Designing a minibinder for a JAB domain-containing protein

The target is a JAB domain-containing protein from Actinomycetes, or possibly one domain of it: MPLRINPGGFIDLLDDVRQHGQRDRETGALLLTAPGTDEVAVIALTADTGIRRRSDLFTITRPAFDSLFTYAEDAGLQVRAMIHSHRGAAFLSATDRTHGLNLRGFISAVIPDYACPSNRPDHWGWWRFNDSWIPTVPATLEESLPAPKIIKFDAEAVHDH

Its site includes a helix bearing Arg62, aromatic Phe65 and Phe69, and acidic Asp66, Glu73 and Asp74. Nearby lie a strand with Gln78 and Val79, and loops with Pro35, Leu101, Leu103 and Arg104.

The starting binder has 63 residues: MSDKEELKELLREQLDLPDEKIDEIVEEGKKDSFPARSIMHVYFDEMGKREKFLRLLRRYIEE

In silico complex, binder last:
């Protein structure tokens, strides 16, 4: 089942991708759902501490993940997907494939052309892990869903956006 | 049954992994809980089982 999101749900993520991309940096975020649903309830953007950004690299350290996991656990949410950005094409690099959450059903997406990203999720690359990262369908836009809450996290804290 | 053994049983119920992998995830979980928490986030979609797993994991880490 694809993830489902309000049509304007990616606006803040895209602004974040563009701001970093205009500085020639990758960035990324995680998508959270209530357990047993595919409805995106929270988009967690990344801040600075324990986050590594380069033109060809985006990495979240264990302490930064711990902050997000604690938030999600306290809020009763699942972490279901990671989206990051690339300067050029949407693909999963060897690094992306090795250091992802390689668990069956987890979703990875890549937003290409990070200085001028498309606002259409079907222009991004989407994969689901099933023994390997297999191409999958994009998140679907659903008008009836509420907009997701936007938060920002790093190794020091979680903040409302 | 110890918290460690209860955690292993919950993982066996939710995952199709060899016992050796499950043992590793739980045994190392005291020093590095990231794998066990990642599994909870991806695989445990029923709130009651998630709450039980989280309670056991937190208690086990404190031992």
């Amino acid at each position: 089942m694809p993830l489902r999101i309000n049509p304007g749900g990616f606006i803040d993520l895209l602004d974040d991708v563009r701001q970093h991309g205009q500085r020639d940096r990758e960035t990324g975020a995680l998508l959270l759902t209530a357990p047993g649903t595919d409805e995106v309830a929270v988009i967690a953007l990344t801040a600075d501490t324990g986050i590594r950004r380069r033109s060809d690299l985006f990495t979240i350290t264990r302490p930064a993940f711990d902050s997000l996991f604690t938030y999600a656990e306290d809020a009763g949410l699942q972490v279901r997907a990671m989206i990051h950005s690339h300067r050029g094409a949407a693909f999963l690099s060897a690094t992306d494939r090795t250091h992802g959450l390689n668990l069956r059903g987890f979703i990875s997406a890549v937003i290409p052309d990070y200085a001028c990203p498309s606002n259409r999720p079907d222009h991004w690359g989407w994969w689901r892990f099933n023994d390997s990262w297999i191409p999958t369908v994009p998140a679907t836009l659903e008008e009836s869903l509420p907009a997701p809450k936007i938060i920002k996290f790093d190794a020091e804290a979680v903040h409302d956006h | 049954m110890s918290d460690k053994e209860e955690l292993k049983e919950l993982l066996r119920e939710q995952l199709d992994l060899p016992d050796e992998k499950i043992d590793e995830i739980v045994e190392e979980g005291k020093k590095d809980s990231f794998p066990a928490r990642s599994i909870m986030h991806v695989y445990f979609d029923e709130m009651g089982k998630r709450e039980k797993f989280l309670r056991l994991l937190r208690r086990y880490i404190e031992e």

All structures and binding outcomes here are computed, not measured. Each mutant carries substitutions in the binder and is compared with the reference, the best design so far.

1. Q: What happens to binding if we change leucine 56 to isoleucine? A: It is predicted to improve, and this mutant becomes the reference. Neither side chain at this helix 4 position touches the target steadily, so contacts do not explain the gain.

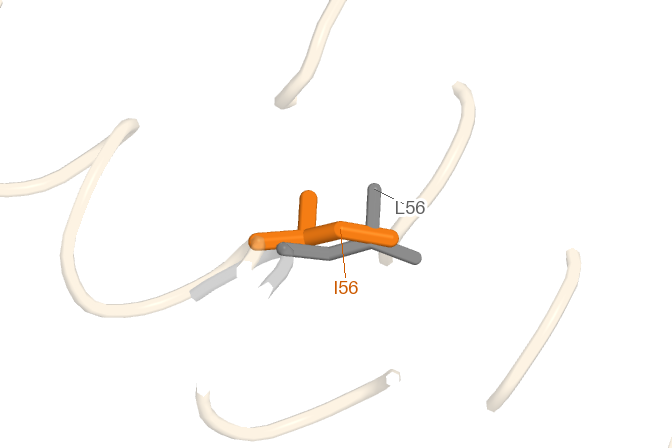
Leucine 56 to isoleucine, with the old side chain gray and the new orange; target residues, blue in other close-ups, are too distant to appear. Here and below, any dashes link polar atoms that lie close in one sampled model; the text counts only contacts that most of the models share.

2. Q: Which is predicted to bind more strongly, the reference or a mutant with arginine 50 to phenylalanine, leucine 54 to isoleucine and isoleucine 61 to lysine? A: The reference, by a wide predicted margin. In its helix 4, Arg50 meets target Pro35 and Leu77, Leu54 rests against target Glu73, and Ile61 has no steady partner. The mutant cannot be placed reliably, and no single substitution can be blamed.

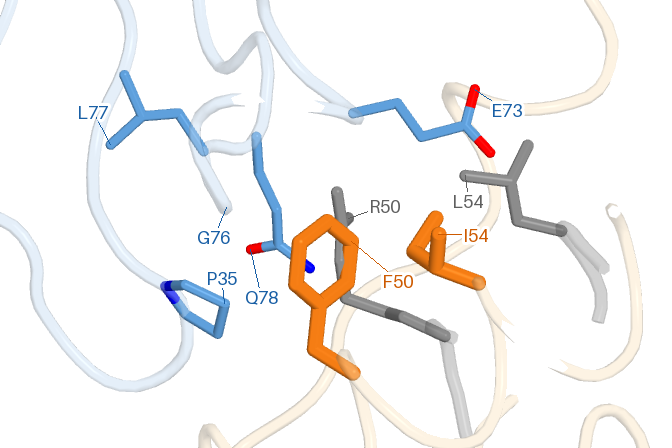
Arginine 50 to phenylalanine and leucine 54 to isoleucine, near target Pro35, Glu73 and Leu77.

3. Q: What would you expect from arginine 50 to histidine? A: Much weaker predicted binding. Arg50 lies against target Pro35 and hydrogen-bonds to the target's Leu77 backbone. Histidine may be too short and polar to replace these contacts, though the mutant's placement is uncertain.

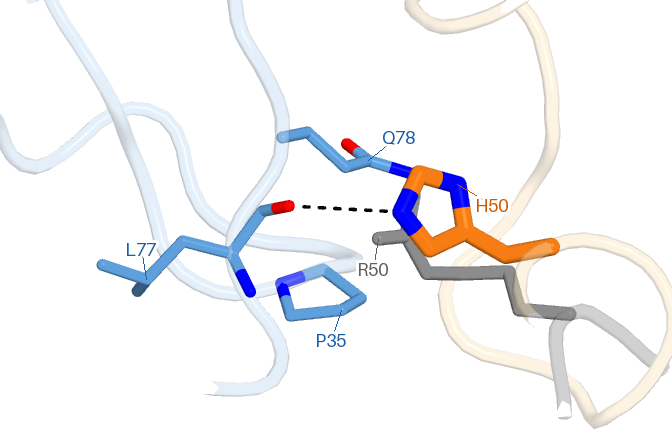
Arginine 50 to histidine, near target Pro35, Leu77 and Gln78.

4. Q: What happens if we change arginine 37 to phenylalanine? A: Predicted binding gets far weaker, with no dependable pose. From helix 3, Arg37 forms salt bridges with target Asp66 and Glu73, hydrogen-bonds to target Thr70 and leans on target Phe69. An uncharged ring cannot supply those polar bonds, which probably explains the loss.

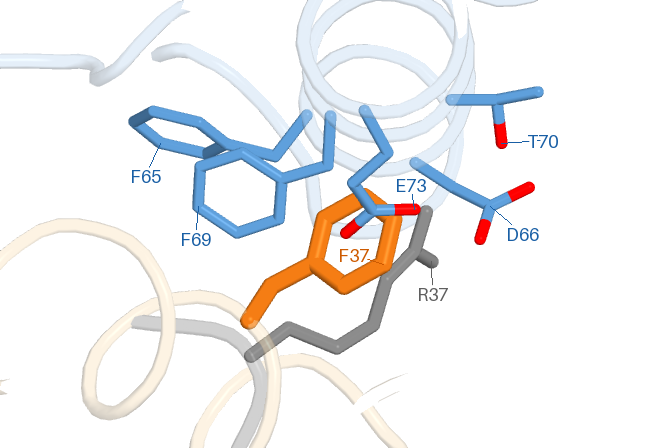
Arginine 37 to phenylalanine, overlaid on the reference pose beside target Asp66, Phe69 and Glu73.

5. Q: How does a mutant with phenylalanine 34 to tyrosine, leucine 54 to tyrosine and arginine 58 to asparagine rank against the reference? A: The reference is predicted to bind far more strongly. Its Phe34, in helix 3, nestles among target Arg62, Phe65, Phe69 and Leu101. In helix 4, Leu54 touches target Glu73 and Arg58 pairs with target Glu73 and Asp74. Added bulk or lost charge could hurt, but the mutant's geometry is unresolved.

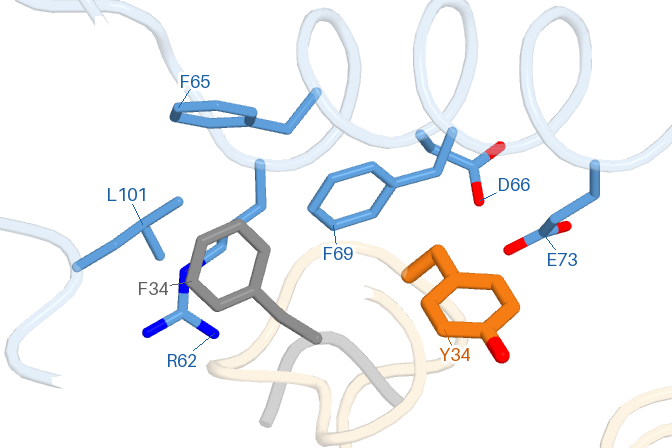
Phenylalanine 34 to tyrosine, overlaid on the reference pose beside target Phe65, Phe69 and Leu101.

6. Q: What would you expect from arginine 37 to aspartate, tyrosine 43 to phenylalanine and arginine 58 to lysine? A: A large predicted loss, without a trustworthy pose. Asp37 would face the target's acids, suggesting repulsion. However, Tyr43 in helix 3 also gives up its hydroxyl beside target Leu103 and Arg104, and Lys58 may bridge acids less well than arginine.

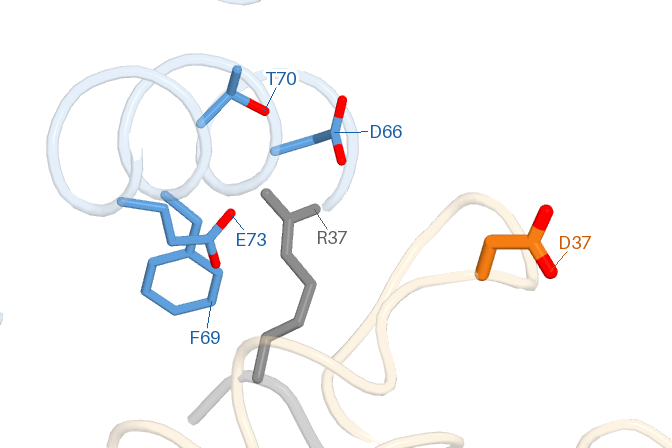
Arginine 37 to aspartate, overlaid on the reference pose beside target Asp66 and Glu73.

7. Q: What happens with phenylalanine 44 to leucine, aspartate 45 to serine and arginine 58 to asparagine? A: Modelled binding drops sharply, and the docking is uncertain. Binder loop residues Phe44 and Asp45 only graze the target around Gln78, so losing Arg58's salt bridges is a plausible, though not isolated, cause.

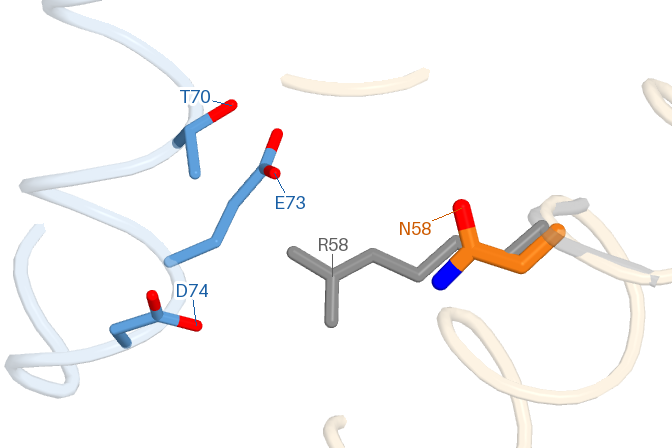
Arginine 58 to asparagine, overlaid on the reference pose beside target Glu73 and Asp74.

8. Q: Rank methionine 47 to alanine against the reference: which is expected to bind more strongly? A: The prediction favors the reference. Met47, in helix 4, reaches target Pro35 and Gly76, whereas alanine holds no steady contact here. A new contact between binder Val42 and target Phe106 apparently fails to compensate.

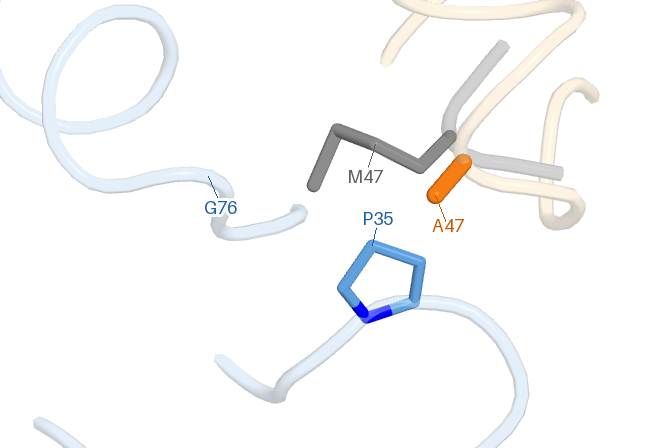
Methionine 47 to alanine, near target Pro35 and Gly76.

9. Q: What would you expect from aspartate 32 to glutamate, phenylalanine 34 to leucine and histidine 41 to phenylalanine? A: Far weaker predicted binding, with no reliable placement. In the reference, loop residue Asp32 pairs with target Arg62, Phe34 meets the target's aromatic patch, and His41 in helix 3 hydrogen-bonds to target Glu73 and the Val79 backbone. Phenylalanine cannot make histidine's side-chain hydrogen bonds, but all three substitutions may contribute.

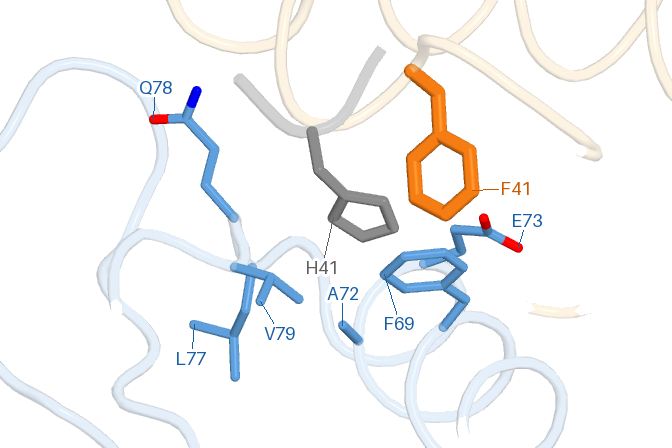
Histidine 41 to phenylalanine, overlaid on the reference pose beside target Phe69, Glu73 and Val79.

10. Q: What happens with serine 38 to alanine, arginine 50 to phenylalanine and arginine 55 to lysine? A: Predicted binding improves, and all three carry forward. Phe50 trades arginine's hydrogen bond for broader packing across target Pro35, Glu73, Gly76 and Gln78. Binder position 38 still only brushes the target, and position 55 has no steady contact. The ring may help, but it is not tested alone and also appears in mutant 2.

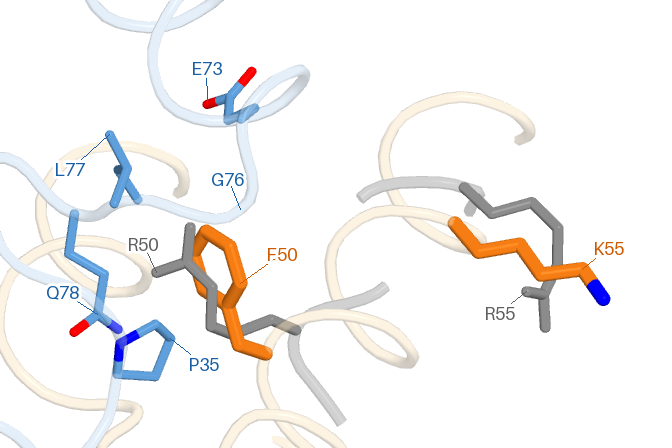
Arginine 50 to phenylalanine and arginine 55 to lysine, with target Pro35, Glu73, Gly76 and Gln78.

11. Q: Which has the stronger predicted binding, the reference or a mutant with phenylalanine 34 to methionine, arginine 37 to lysine and aspartate 45 to tyrosine? A: The reference, by a large computed margin. The mutant has no convincing pose. It removes a ring from the target's aromatic patch, alters a residue whose backbone bonds to target Gly36, and keeps Arg37's charge without its branched hydrogen-bonding group. Any of these could matter.

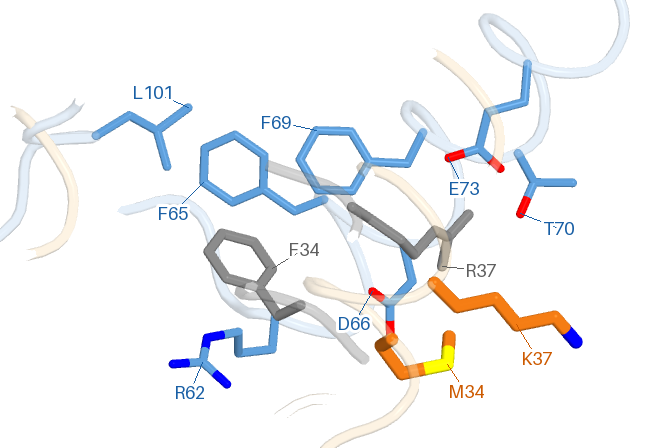
Phenylalanine 34 to methionine and arginine 37 to lysine, overlaid on the reference pose beside target Phe65, Asp66, Phe69 and Glu73.

12. Q: What would you expect from arginine 37 to glutamine, tyrosine 43 to alanine and phenylalanine 50 to alanine? A: A steep fall in predicted binding, leaving the pose in doubt. The binder loses a charge facing target Asp66 and Glu73, plus the rings against target Arg104 and Pro35. Their effects cannot be separated.

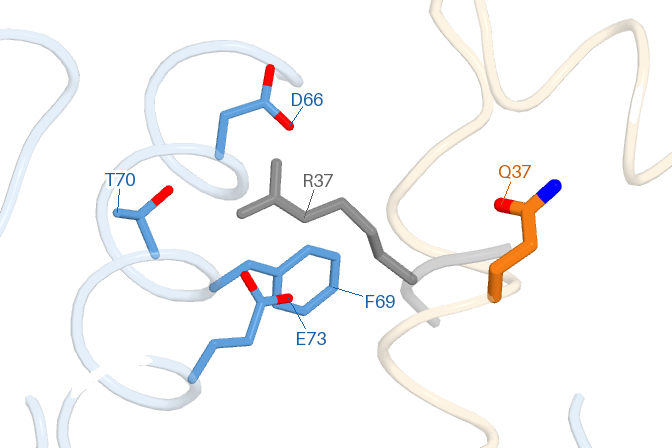
Arginine 37 to glutamine, overlaid on the reference pose beside target Asp66 and Glu73.

13. Q: What happens with alanine 36 to isoleucine, methionine 47 to alanine and leucine 54 to isoleucine? A: Modelled binding improves, giving a new reference. Binder position 36, in helix 3, still lacks a steady partner, while Ala47 and Ile54 keep contact with target Pro35 and Glu73, respectively. Binder Phe50 exchanges target Glu73 for Leu77. These contacts hardly explain the gain, but comparison with mutant 8 suggests that Ala47's cost is offset or depends on its neighbors.

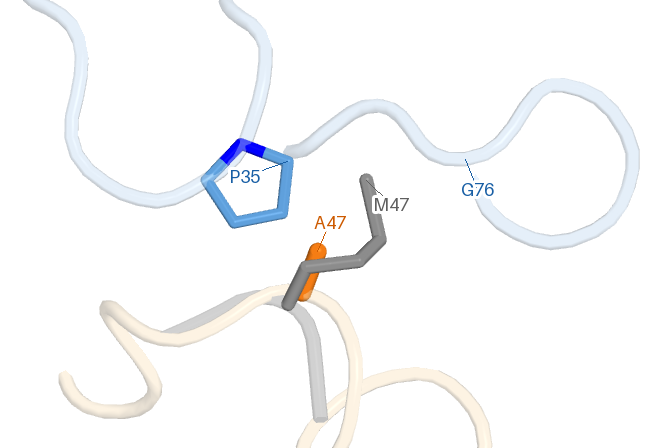
Methionine 47 to alanine, beside target Pro35 and Gly76.

14. Q: How does a mutant with phenylalanine 34 to glutamine, arginine 37 to valine and glutamate 46 to lysine rank against the reference? A: It is predicted to bind far more weakly, and its position is unclear. Binder loop residue Glu46 only skims target Pro35, so losing Phe34's packing and Arg37's salt bridges seems the likelier cause.

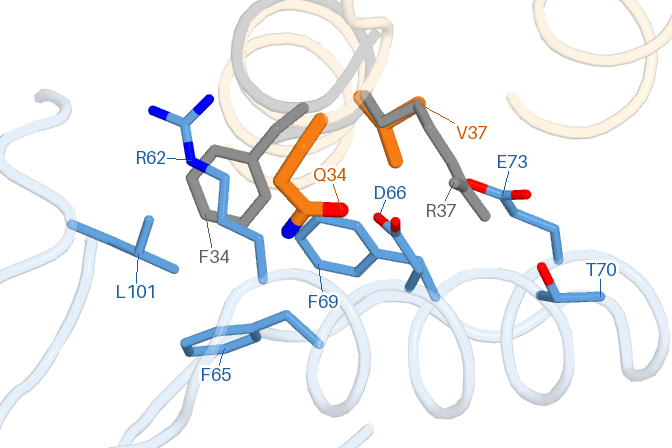
Phenylalanine 34 to glutamine and arginine 37 to valine, overlaid on the reference pose beside target Phe65, Asp66, Phe69 and Glu73.

15. Q: What would you expect from histidine 41 to asparagine, glutamate 46 to threonine and isoleucine 54 to methionine? A: Much weaker computed binding. Asn41 bonds to the target backbone from Leu77 to Val79 but loses histidine's hydrogen bond and packing with target Glu73. Binder Phe34, Arg37 and Met40 also shed packing contacts. Thr46 and Met54 keep their predecessors' contacts, which points tentatively to position 41.

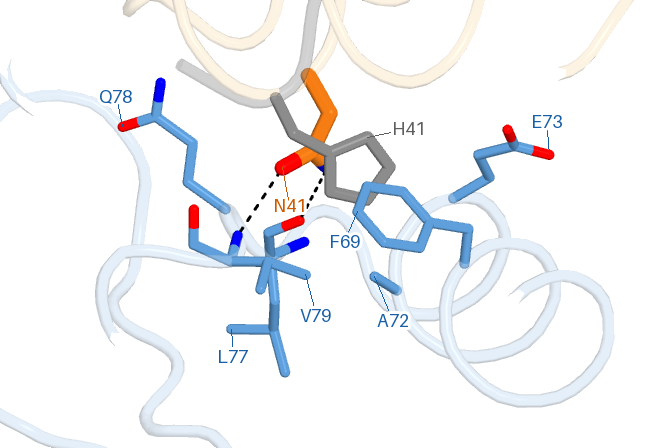
Histidine 41 to asparagine, near target Glu73, Leu77, Gln78 and Val79.

16. Q: What happens if we change aspartate 32 to glutamate? A: Predicted binding gets weaker. The salt bridge to target Arg62 survives, while a backbone bond to target Gln78 moves from binder Met40 to His41. Contacts give no clear cause, though the longer side chain may be costlier to hold still.

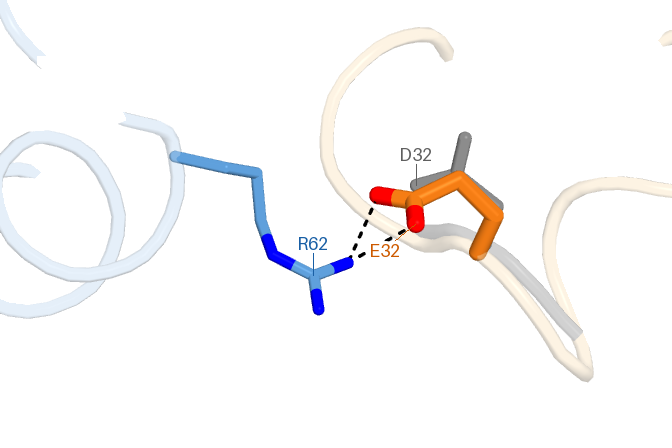
Aspartate 32 to glutamate, beside target Arg62.

17. Q: Rank arginine 58 to glutamine against the reference: which is expected to bind more strongly? A: The reference is predicted to be far stronger. Neutral Gln58 loses the salt bridges to target Glu73 and Asp74 and finds no steady replacement, suggesting that this charge pairing matters greatly.

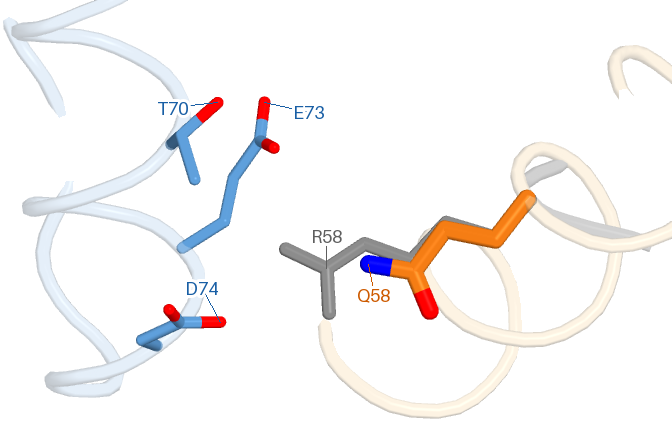
Arginine 58 to glutamine, near target Thr70, Glu73 and Asp74.

18. Q: What would you expect from methionine 40 to alanine? A: Stronger predicted binding, so this becomes the reference. Ala40, in helix 3, keeps the backbone hydrogen bond to target Gln78 but no longer touches target Glu73, and binder Phe50 loses target Gly76. The contacts do not explain the gain; perhaps alanine relieves crowding.

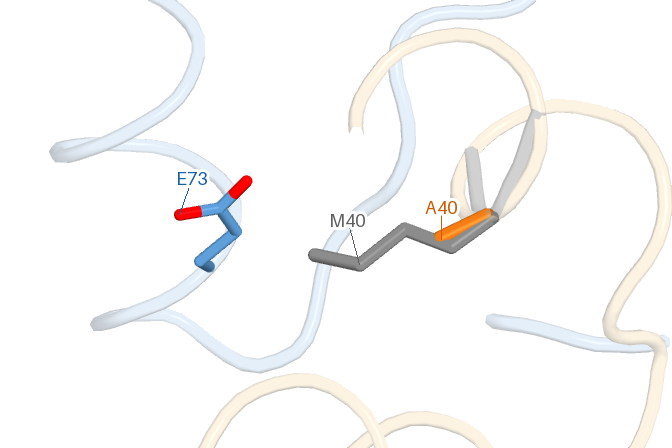
Methionine 40 to alanine, near target Glu73.

19. Q: What happens if we change phenylalanine 44 to glutamate? A: Modelled binding gets far weaker. The backbone bond to target Gln78 passes from binder position 44 to Tyr43, which loses its hold on target Leu103 and Arg104. Replacing the ring with a charge may rearrange this loop.

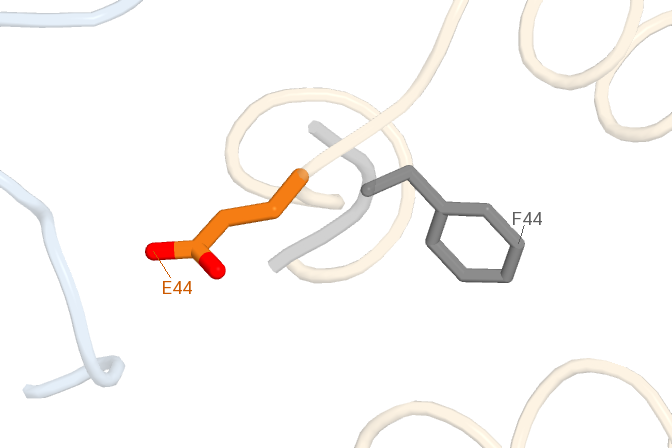
Phenylalanine 44 to glutamate, with the old binder overlaid on the new pose and no target residue near enough to draw.

The best design is mutant 18, predicted to bind far more strongly than the start. It also carries the substitutions of mutants 1, 10 and 13: MSDKEELKELLREQLDLPDEKIDEIVEEGKKDSFPIRAIAHVYFDEAGKFEKFIKILRRYIEE

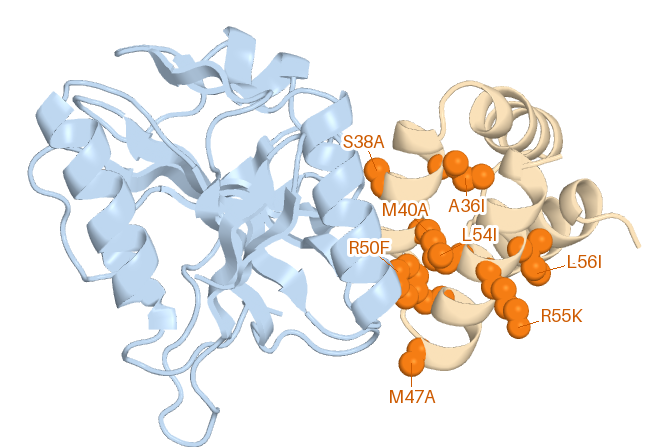
The final complex, with the target pale blue, the binder pale orange and side chains that differ from the start as orange spheres.

For this target, the predictions favor arginines at binder positions 37 and 58, facing target Asp66, Glu73 and Asp74, and aspartate over glutamate at 32, facing target Arg62. Single substitutions support each choice. Combined substitutions suggest, less firmly, keeping binder Phe34 on the aromatic patch, His41 between target Glu73 and Val79, and Tyr43 against target Leu103 and Arg104.

The predictions also favor a small alanine at binder position 40 and, in suitable company, phenylalanine at 50 against target Pro35. They argue against neutralizing either key arginine, placing histidine at 50 or glutamate at 44, and trimming Met47 to alanine without accompanying changes.